# A minibinder against a Cupriavidus DUF4258 protein

A phenylalanine, set in a helix near a leucine and a proline, was the most distinctive residue of this site on a DUF4258 domain-containing protein from Cupriavidus. The binder was an 88-residue miniprotein. Nothing was measured in a laboratory: every structure and outcome came from computational prediction.

Target sequence: MKIVISPAIAKKLVAKHGGIRDVEIRQAFANRVGQILVDDREEHASDPPTHWFCAKTDTGRMLKIVYVRRDDTIFLKTAYEPALPTVAFYRRMCLAGRS

Starting binder: GEEEEENLYEDEELLAALGGGPIEMEEKDIKVELRRDKNGNKYVYVRFRYKQKGKWETEEVVIPYNDFRKFKKLSIKKKAIYLVIMAQ

Backbone model:
């Protein structure tokens, strides 16, 4: 599975709160154990719909990863440290999916 | 900016995705109590109320102390969303 992070996206992520490096994003993909959720709010997002998940980097930093998929290629849309409500929501969705 | 709108927008969508609607809560509707378990570990007991669909609800949750430190810095809107999610 190929992960594409465009130069424009990479520059934006470095400028975000605390900066987020390519290696951290790849670690989050590799470390993901939770579900991948689909966000298909068409009026506020690109078409096709975005997918997202939360996972930790190797140092324990929690990241929210947002991407779109075409075939076997993942195109990163954004990444950032999620706020507490987002983390709590994600955990609830993951527990519900396990039952 | 765009990141701020995404975060705000996502927070509101979180409640909707869990079957909830808009909620009303003020800082005065939240009561916190720092507690220790039998092993001495700190945790926070939170009792709160909120209004949803014209009805008041009262809930209680327990949160880890480290999360409480982050919780304290949230806007009242984010505090409310977090607490309601935790109570479900």

Each trial made one or more replacements in the parent, meaning the best design up to that point.

## 1. D67E

With D67E, the binder was predicted to bind the target less readily. D67, in binder helix 2, had rested against target L84. Glutamate kept the charge and added a methylene, yet the variant had no reliable pose, which suggested that side-chain length mattered here. The parent stayed.

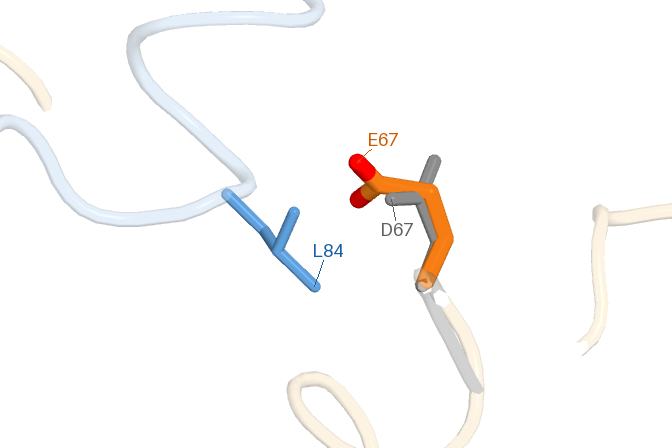
D67E overlaid on the parent's pose beside target L84, with the old side chain gray, the new one orange and target residues blue. In every panel, a dashed line is a polar contact in that particular model; the description keeps to bonds found in a majority of the models.

## 2. A17G+F71H

In the modelled complex, A17G+F71H bound far less favorably than the parent. A17, in binder helix 1, had packed against target F89, while F71 in helix 2 only grazed target L84. Glycine removed a methyl and tends to loosen helices, and histidine was more polar than phenylalanine. Either could explain why no dependable pose emerged. Both were dropped.

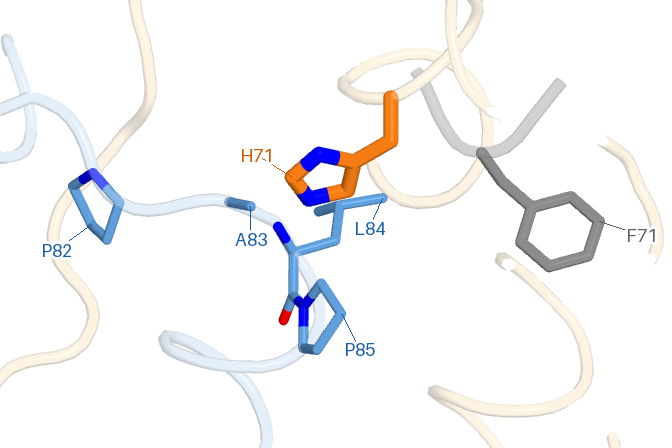
F71H overlaid on the parent's pose, with target P82, A83, L84 and P85.

## 3. I81R+Y82F

With I81R+Y82F in place, predicted engagement of the target was much worse. In binder helix 3, I81 had brushed target P85, and Y82 had lain across target L84, P85 and A88. The variant put a charge beside this nonpolar patch and removed the tyrosine hydroxyl. It could not be placed with confidence, and the two effects could not be separated. Neither was kept.

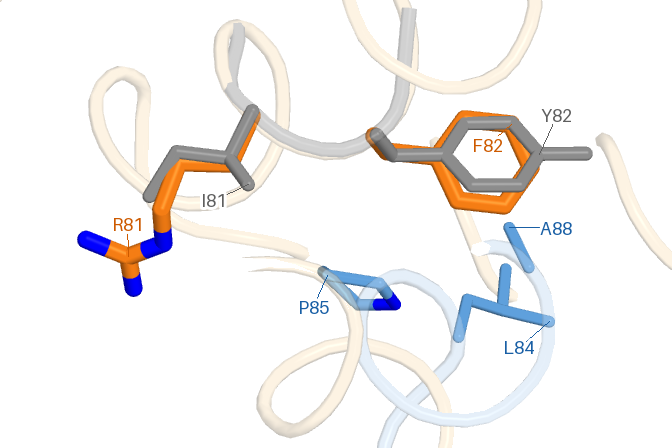
I81R+Y82F overlaid on the parent's pose, with target L84, P85 and A88.

## 4. L14Y

Predicted binding after L14Y was much weaker. L14, in binder helix 1, had fitted against target P85 and F89. Tyrosine left the pose uncertain, perhaps because a rigid ring with a polar tip suited that space less well than a branched aliphatic chain. Leucine was retained.

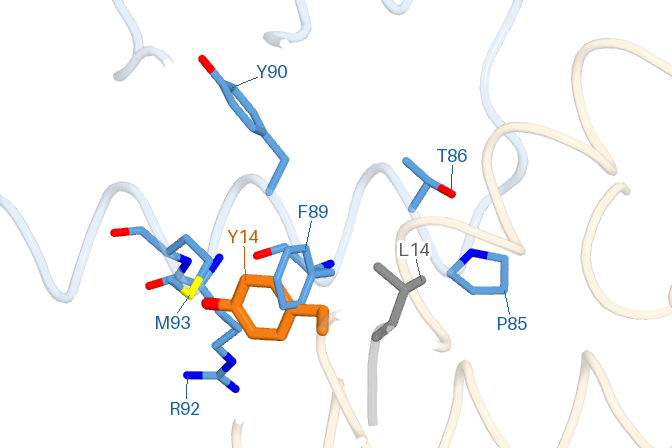
L14Y overlaid on the parent's pose, with target P85, T86, F89, Y90, R92 and M93.

## 5. E3V+E10F

Comparing E3V+E10F with the parent gave the parent a large advantage in computed binding. Both positions lay in binder helix 1. E3 had no consistent target contact, but E10 had formed a salt bridge with target K64 and a hydrogen bond with target Y80. Phenylalanine could make neither, a plausible cause of the unresolved pose, although it was not tested alone. The pair was discarded.

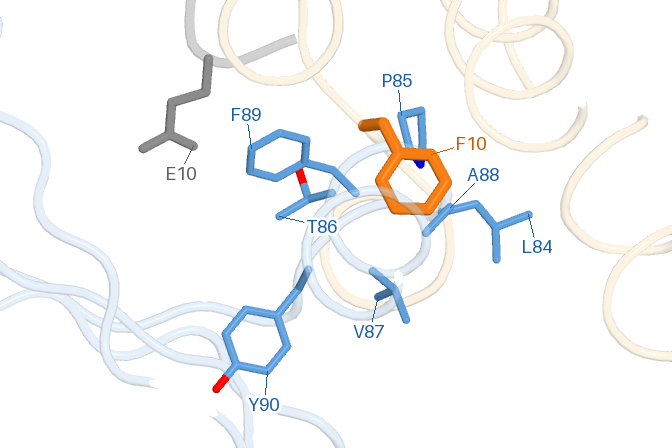
E10F overlaid on the parent's pose, with target residues L84 through Y90.

## 6. I85V

After I85V, the binder was expected to bind the target more readily. Valine, one carbon smaller, packed from binder helix 3 against target A88 and F89, as isoleucine had, but the pose shifted. Binder E3 reached target H17, and binder E10 now touched and hydrogen-bonded to target T86. Binder Y9 and L18 lost their packing on target R41 and F89, respectively. The gain may have come from this overall reseating. The variant became the parent.

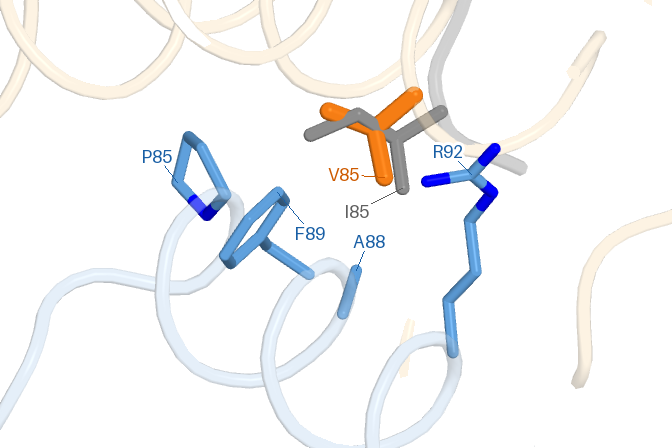
I85V with target P85, A88, F89 and R92.

## 7. E10D+K78S

E10D+K78S bound more favorably than the parent in the modelled complex. In binder helix 1, the shorter aspartate left target T86, formed a salt bridge with target K64, and both packed against and hydrogen-bonded to target Y80. In helix 3, K78 had leaned on target A83, whereas serine only skimmed target P85.

Binder Y9 regained target R41, while binder E3 and I81 lost their packing on target K16 and P85, respectively. The restored charge pair was an attractive explanation, but neither replacement was isolated. Both were carried forward.

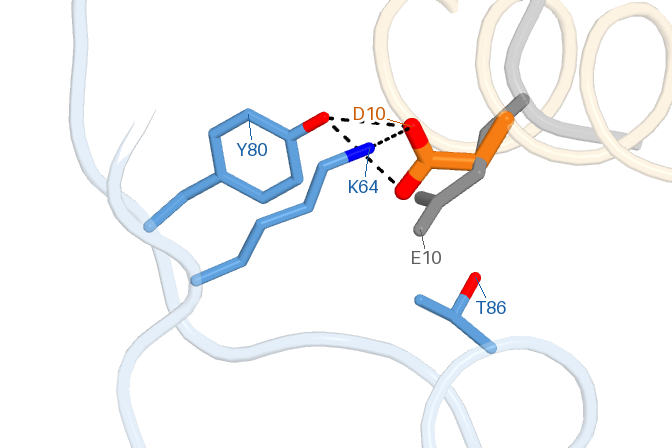
E10D with target K64, Y80 and T86.

## 8. Y82W

With Y82W in place, the target was predicted to be engaged far less well. The tyrosine in binder helix 3 had covered target L84, P85 and A88. Tryptophan gave no trustworthy pose, so its larger ring system, or the missing hydroxyl, may have spoiled a close fit. The parent stayed.

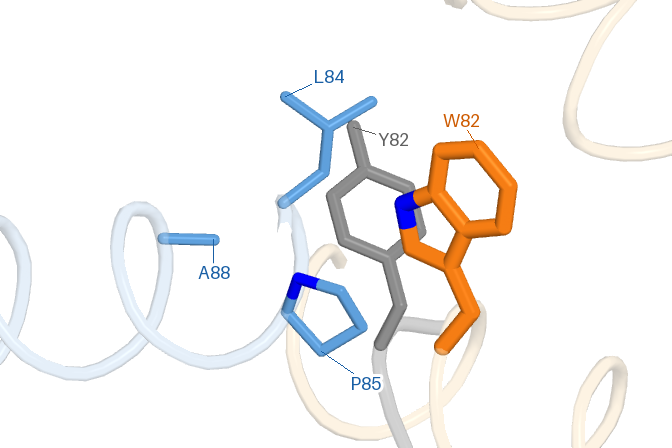
Y82W with target L84, P85 and A88.

## 9. L14D+Y82F

Computed binding after L14D+Y82F was much weaker. L14 in binder helix 1 had contacted target P85 and F89, and Y82 in helix 3 had contacted target L84, P85 and A88. No reliable pose remained. Burying a carboxylate on such a surface would be costly, but Y82F had now appeared in two large losses and could not be cleared. Both were dropped.

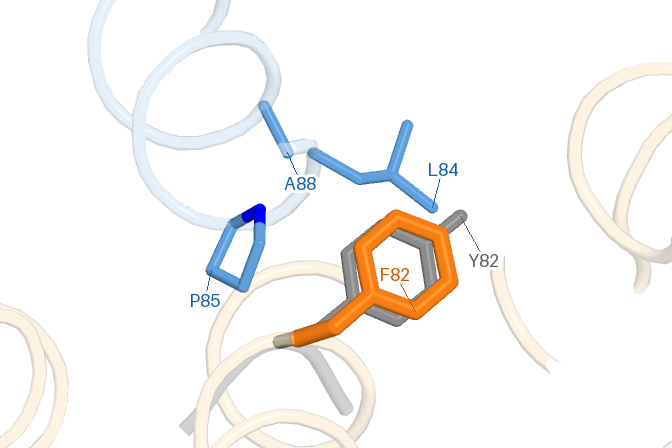
Y82F with target L84, P85 and A88.

## 10. A17L

Between A17L and the parent, predicted binding strongly favored the parent. Leucine in binder helix 1 still packed against target F89, as alanine had, but the pose moved. Binder Y9 lost target H44, binder E13 lost target R41, and binder Q88 lost its backbone hydrogen bond to target R92. With these neighbors, the extra bulk seemed to displace the binder. Alanine remained in the parent.

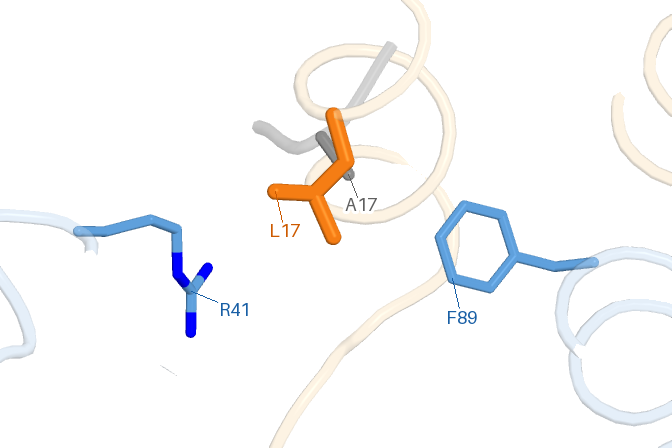
A17L with target R41 and F89.

## 11. E3F+V85A

Carrying E3F+V85A, the binder was predicted to bind far less readily. E3 in binder helix 1 had touched target H17. V85 in helix 3 had packed against target A88 and F89 and made a backbone hydrogen bond with target R92. The variant's pose was indeterminate. Alanine may have left too little nonpolar surface, though the new ring at position 3 could also have contributed. Neither was kept.

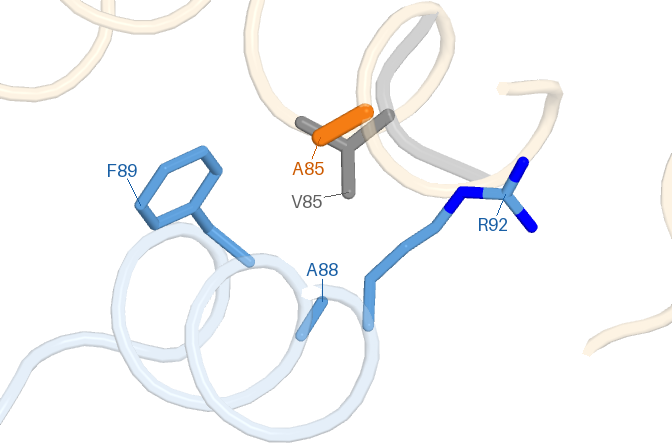
V85A with target A88, F89 and R92.

## 12. D10R+Q88S

In the modelled complex, D10R+Q88S bound less favorably than the parent. Arginine in binder helix 1 gave up the aspartate's links to target K64 and Y80 and found no lasting partner. Serine at the binder's terminal position kept the backbone hydrogen bond to target R92. Binder E6 also lost target K16 and Y80, and binder Y9 lost its hydrogen bond to target D39. Charge reversal near the target lysine was the likelier cause, though unproven. The parent stayed.

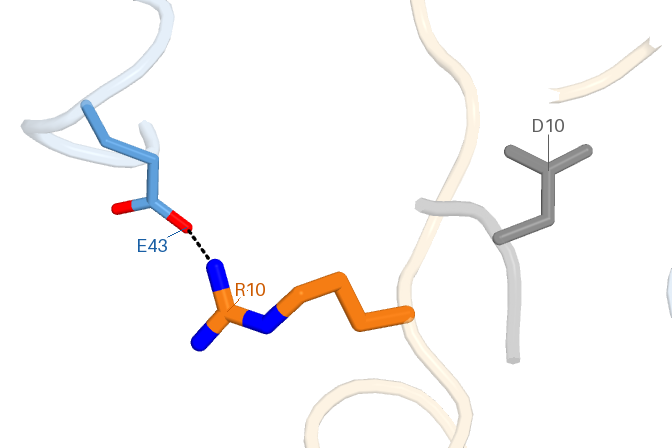
D10R, with the parent overlaid on the new pose, and target E43.

## 13. E6W+A17L

With E6W+A17L in place, modelled engagement was worse than the parent's. In binder helix 1, tryptophan kept E6's packing on target Y80 but gave up its salt bridge with target K16 and hydrogen bond with target H17. L17, like alanine, contacted target F89, now joined by binder L18, while binder E3 left target H17.

The loss was milder than with A17L alone, so it could not simply be blamed on the missing salt bridge. The contacts did not clearly explain the difference. The pair was discarded.

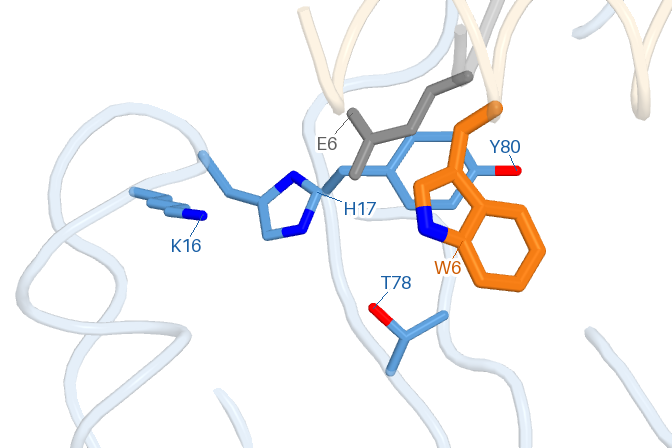
E6W with target K16, H17, T78 and Y80.

## 14. V85A+Q88M

Predicted binding after V85A+Q88M was much weaker, with no dependable pose. Binder V85 in helix 3 and the terminal Q88 had both made backbone hydrogen bonds with target R92, which new side chains need not disturb. Reduced packing on target A88 and F89 was therefore the more natural suspect, consistent with trial 11, although V85A was never tried alone. Both were dropped.

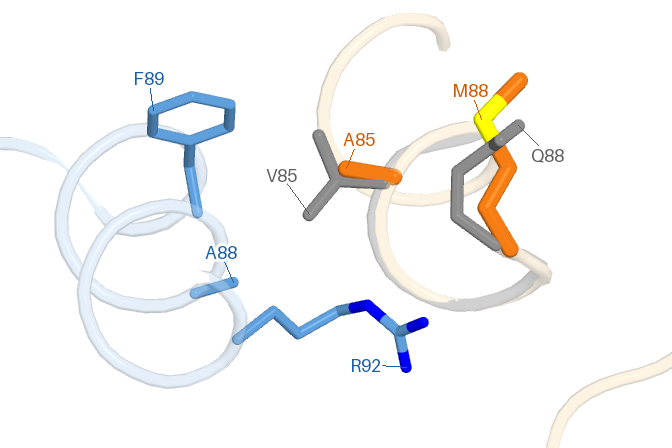
V85A+Q88M overlaid on the parent's pose, with target A88, F89 and R92.

## 15. A16W+D67M

Against A16W+D67M, the parent held a large advantage in computed binding. A16 in binder helix 1 had sat against target R41, and D67 in helix 2 against target L84. Both replacements were bulkier, and methionine also removed a charge. Crowding at either place might explain why the variant could not be reliably positioned. Neither was kept.

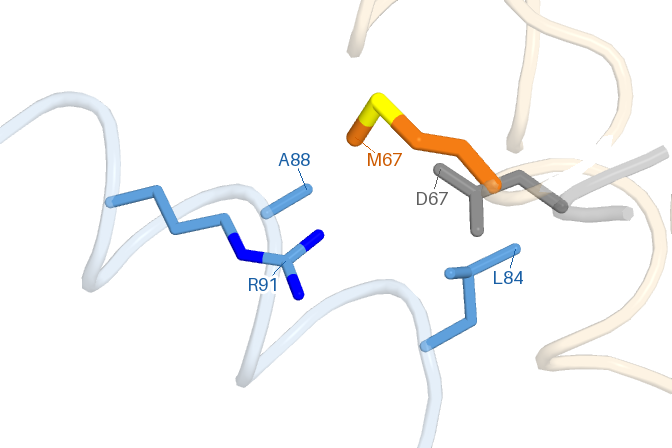
D67M overlaid on the parent's pose, with target L84, A88 and R91.

## 16. A17L+V85I

With A17L+V85I, the binder was predicted to bind the target far more readily. Leucine in binder helix 1 kept alanine's contact with target F89. Isoleucine in helix 3 kept valine's packing on target A88 and F89 and its backbone hydrogen bond to target R92, and also reached target P85. Binder L18 gained target F89, and binder K70 gained target L84.

A17L alone had been a large loss on this same parent, so V85I made the difference in its presence. Yet valine had outperformed isoleucine in trial 6, when position 17 was alanine. The two positions appeared to be coupled through their packing around target F89. Both replacements were carried forward.

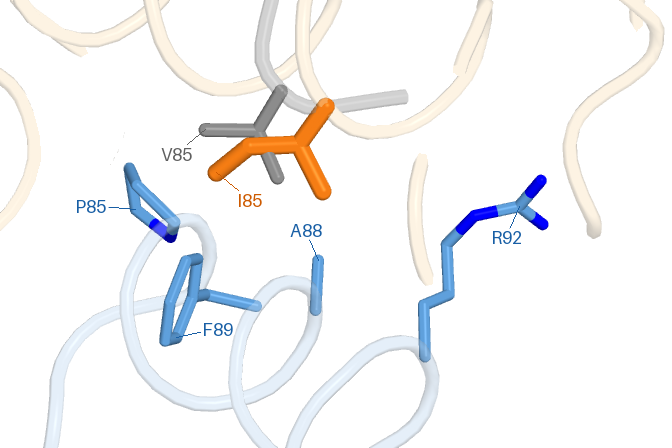
V85I with target P85, A88, F89 and R92.

## What the target wanted

The best design came from trial 16. It differed from the start by E10D+A17L+K78S, had a confidently modelled interface and was predicted to bind far better.

Final binder: GEEEEENLYDDEELLALLGGGPIEMEEKDIKVELRRDKNGNKYVYVRFRYKQKGKWETEEVVIPYNDFRKFKKLSIKSKAIYLVIMAQ

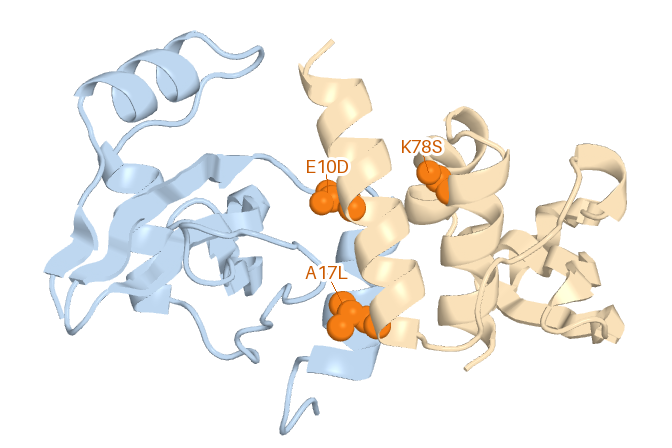
The whole final complex, with the target pale blue, the binder pale orange and side chains that differ from the start as orange spheres.

The predictions favored a closely fitted nonpolar cover over target L84, P85, A88 and F89. Binder L14, L17, L18 and I85 gathered around F89, while binder Y82 spanned L84, P85 and A88. Leucine was preferred at binder position 14 and tyrosine at 82. Positions 17 and 85 were best chosen together, as leucine with isoleucine.

At the polar edge, the favored design placed acids near target bases. Binder D10 engaged target K64 and Y80, binder E6 paired with target K16, and binder D67 lay on target L84 while pairing with target R91. The binder's last residues made backbone hydrogen bonds with target R92.

On the binder, the predictions argued against tyrosine at 14, tryptophan at 82, glutamate at 67, and leucine at 17 alongside valine at 85. On the weaker evidence of paired replacements, they also disfavored aspartate at 14, phenylalanine at 82, alanine at 85 and loss of the acid at 10.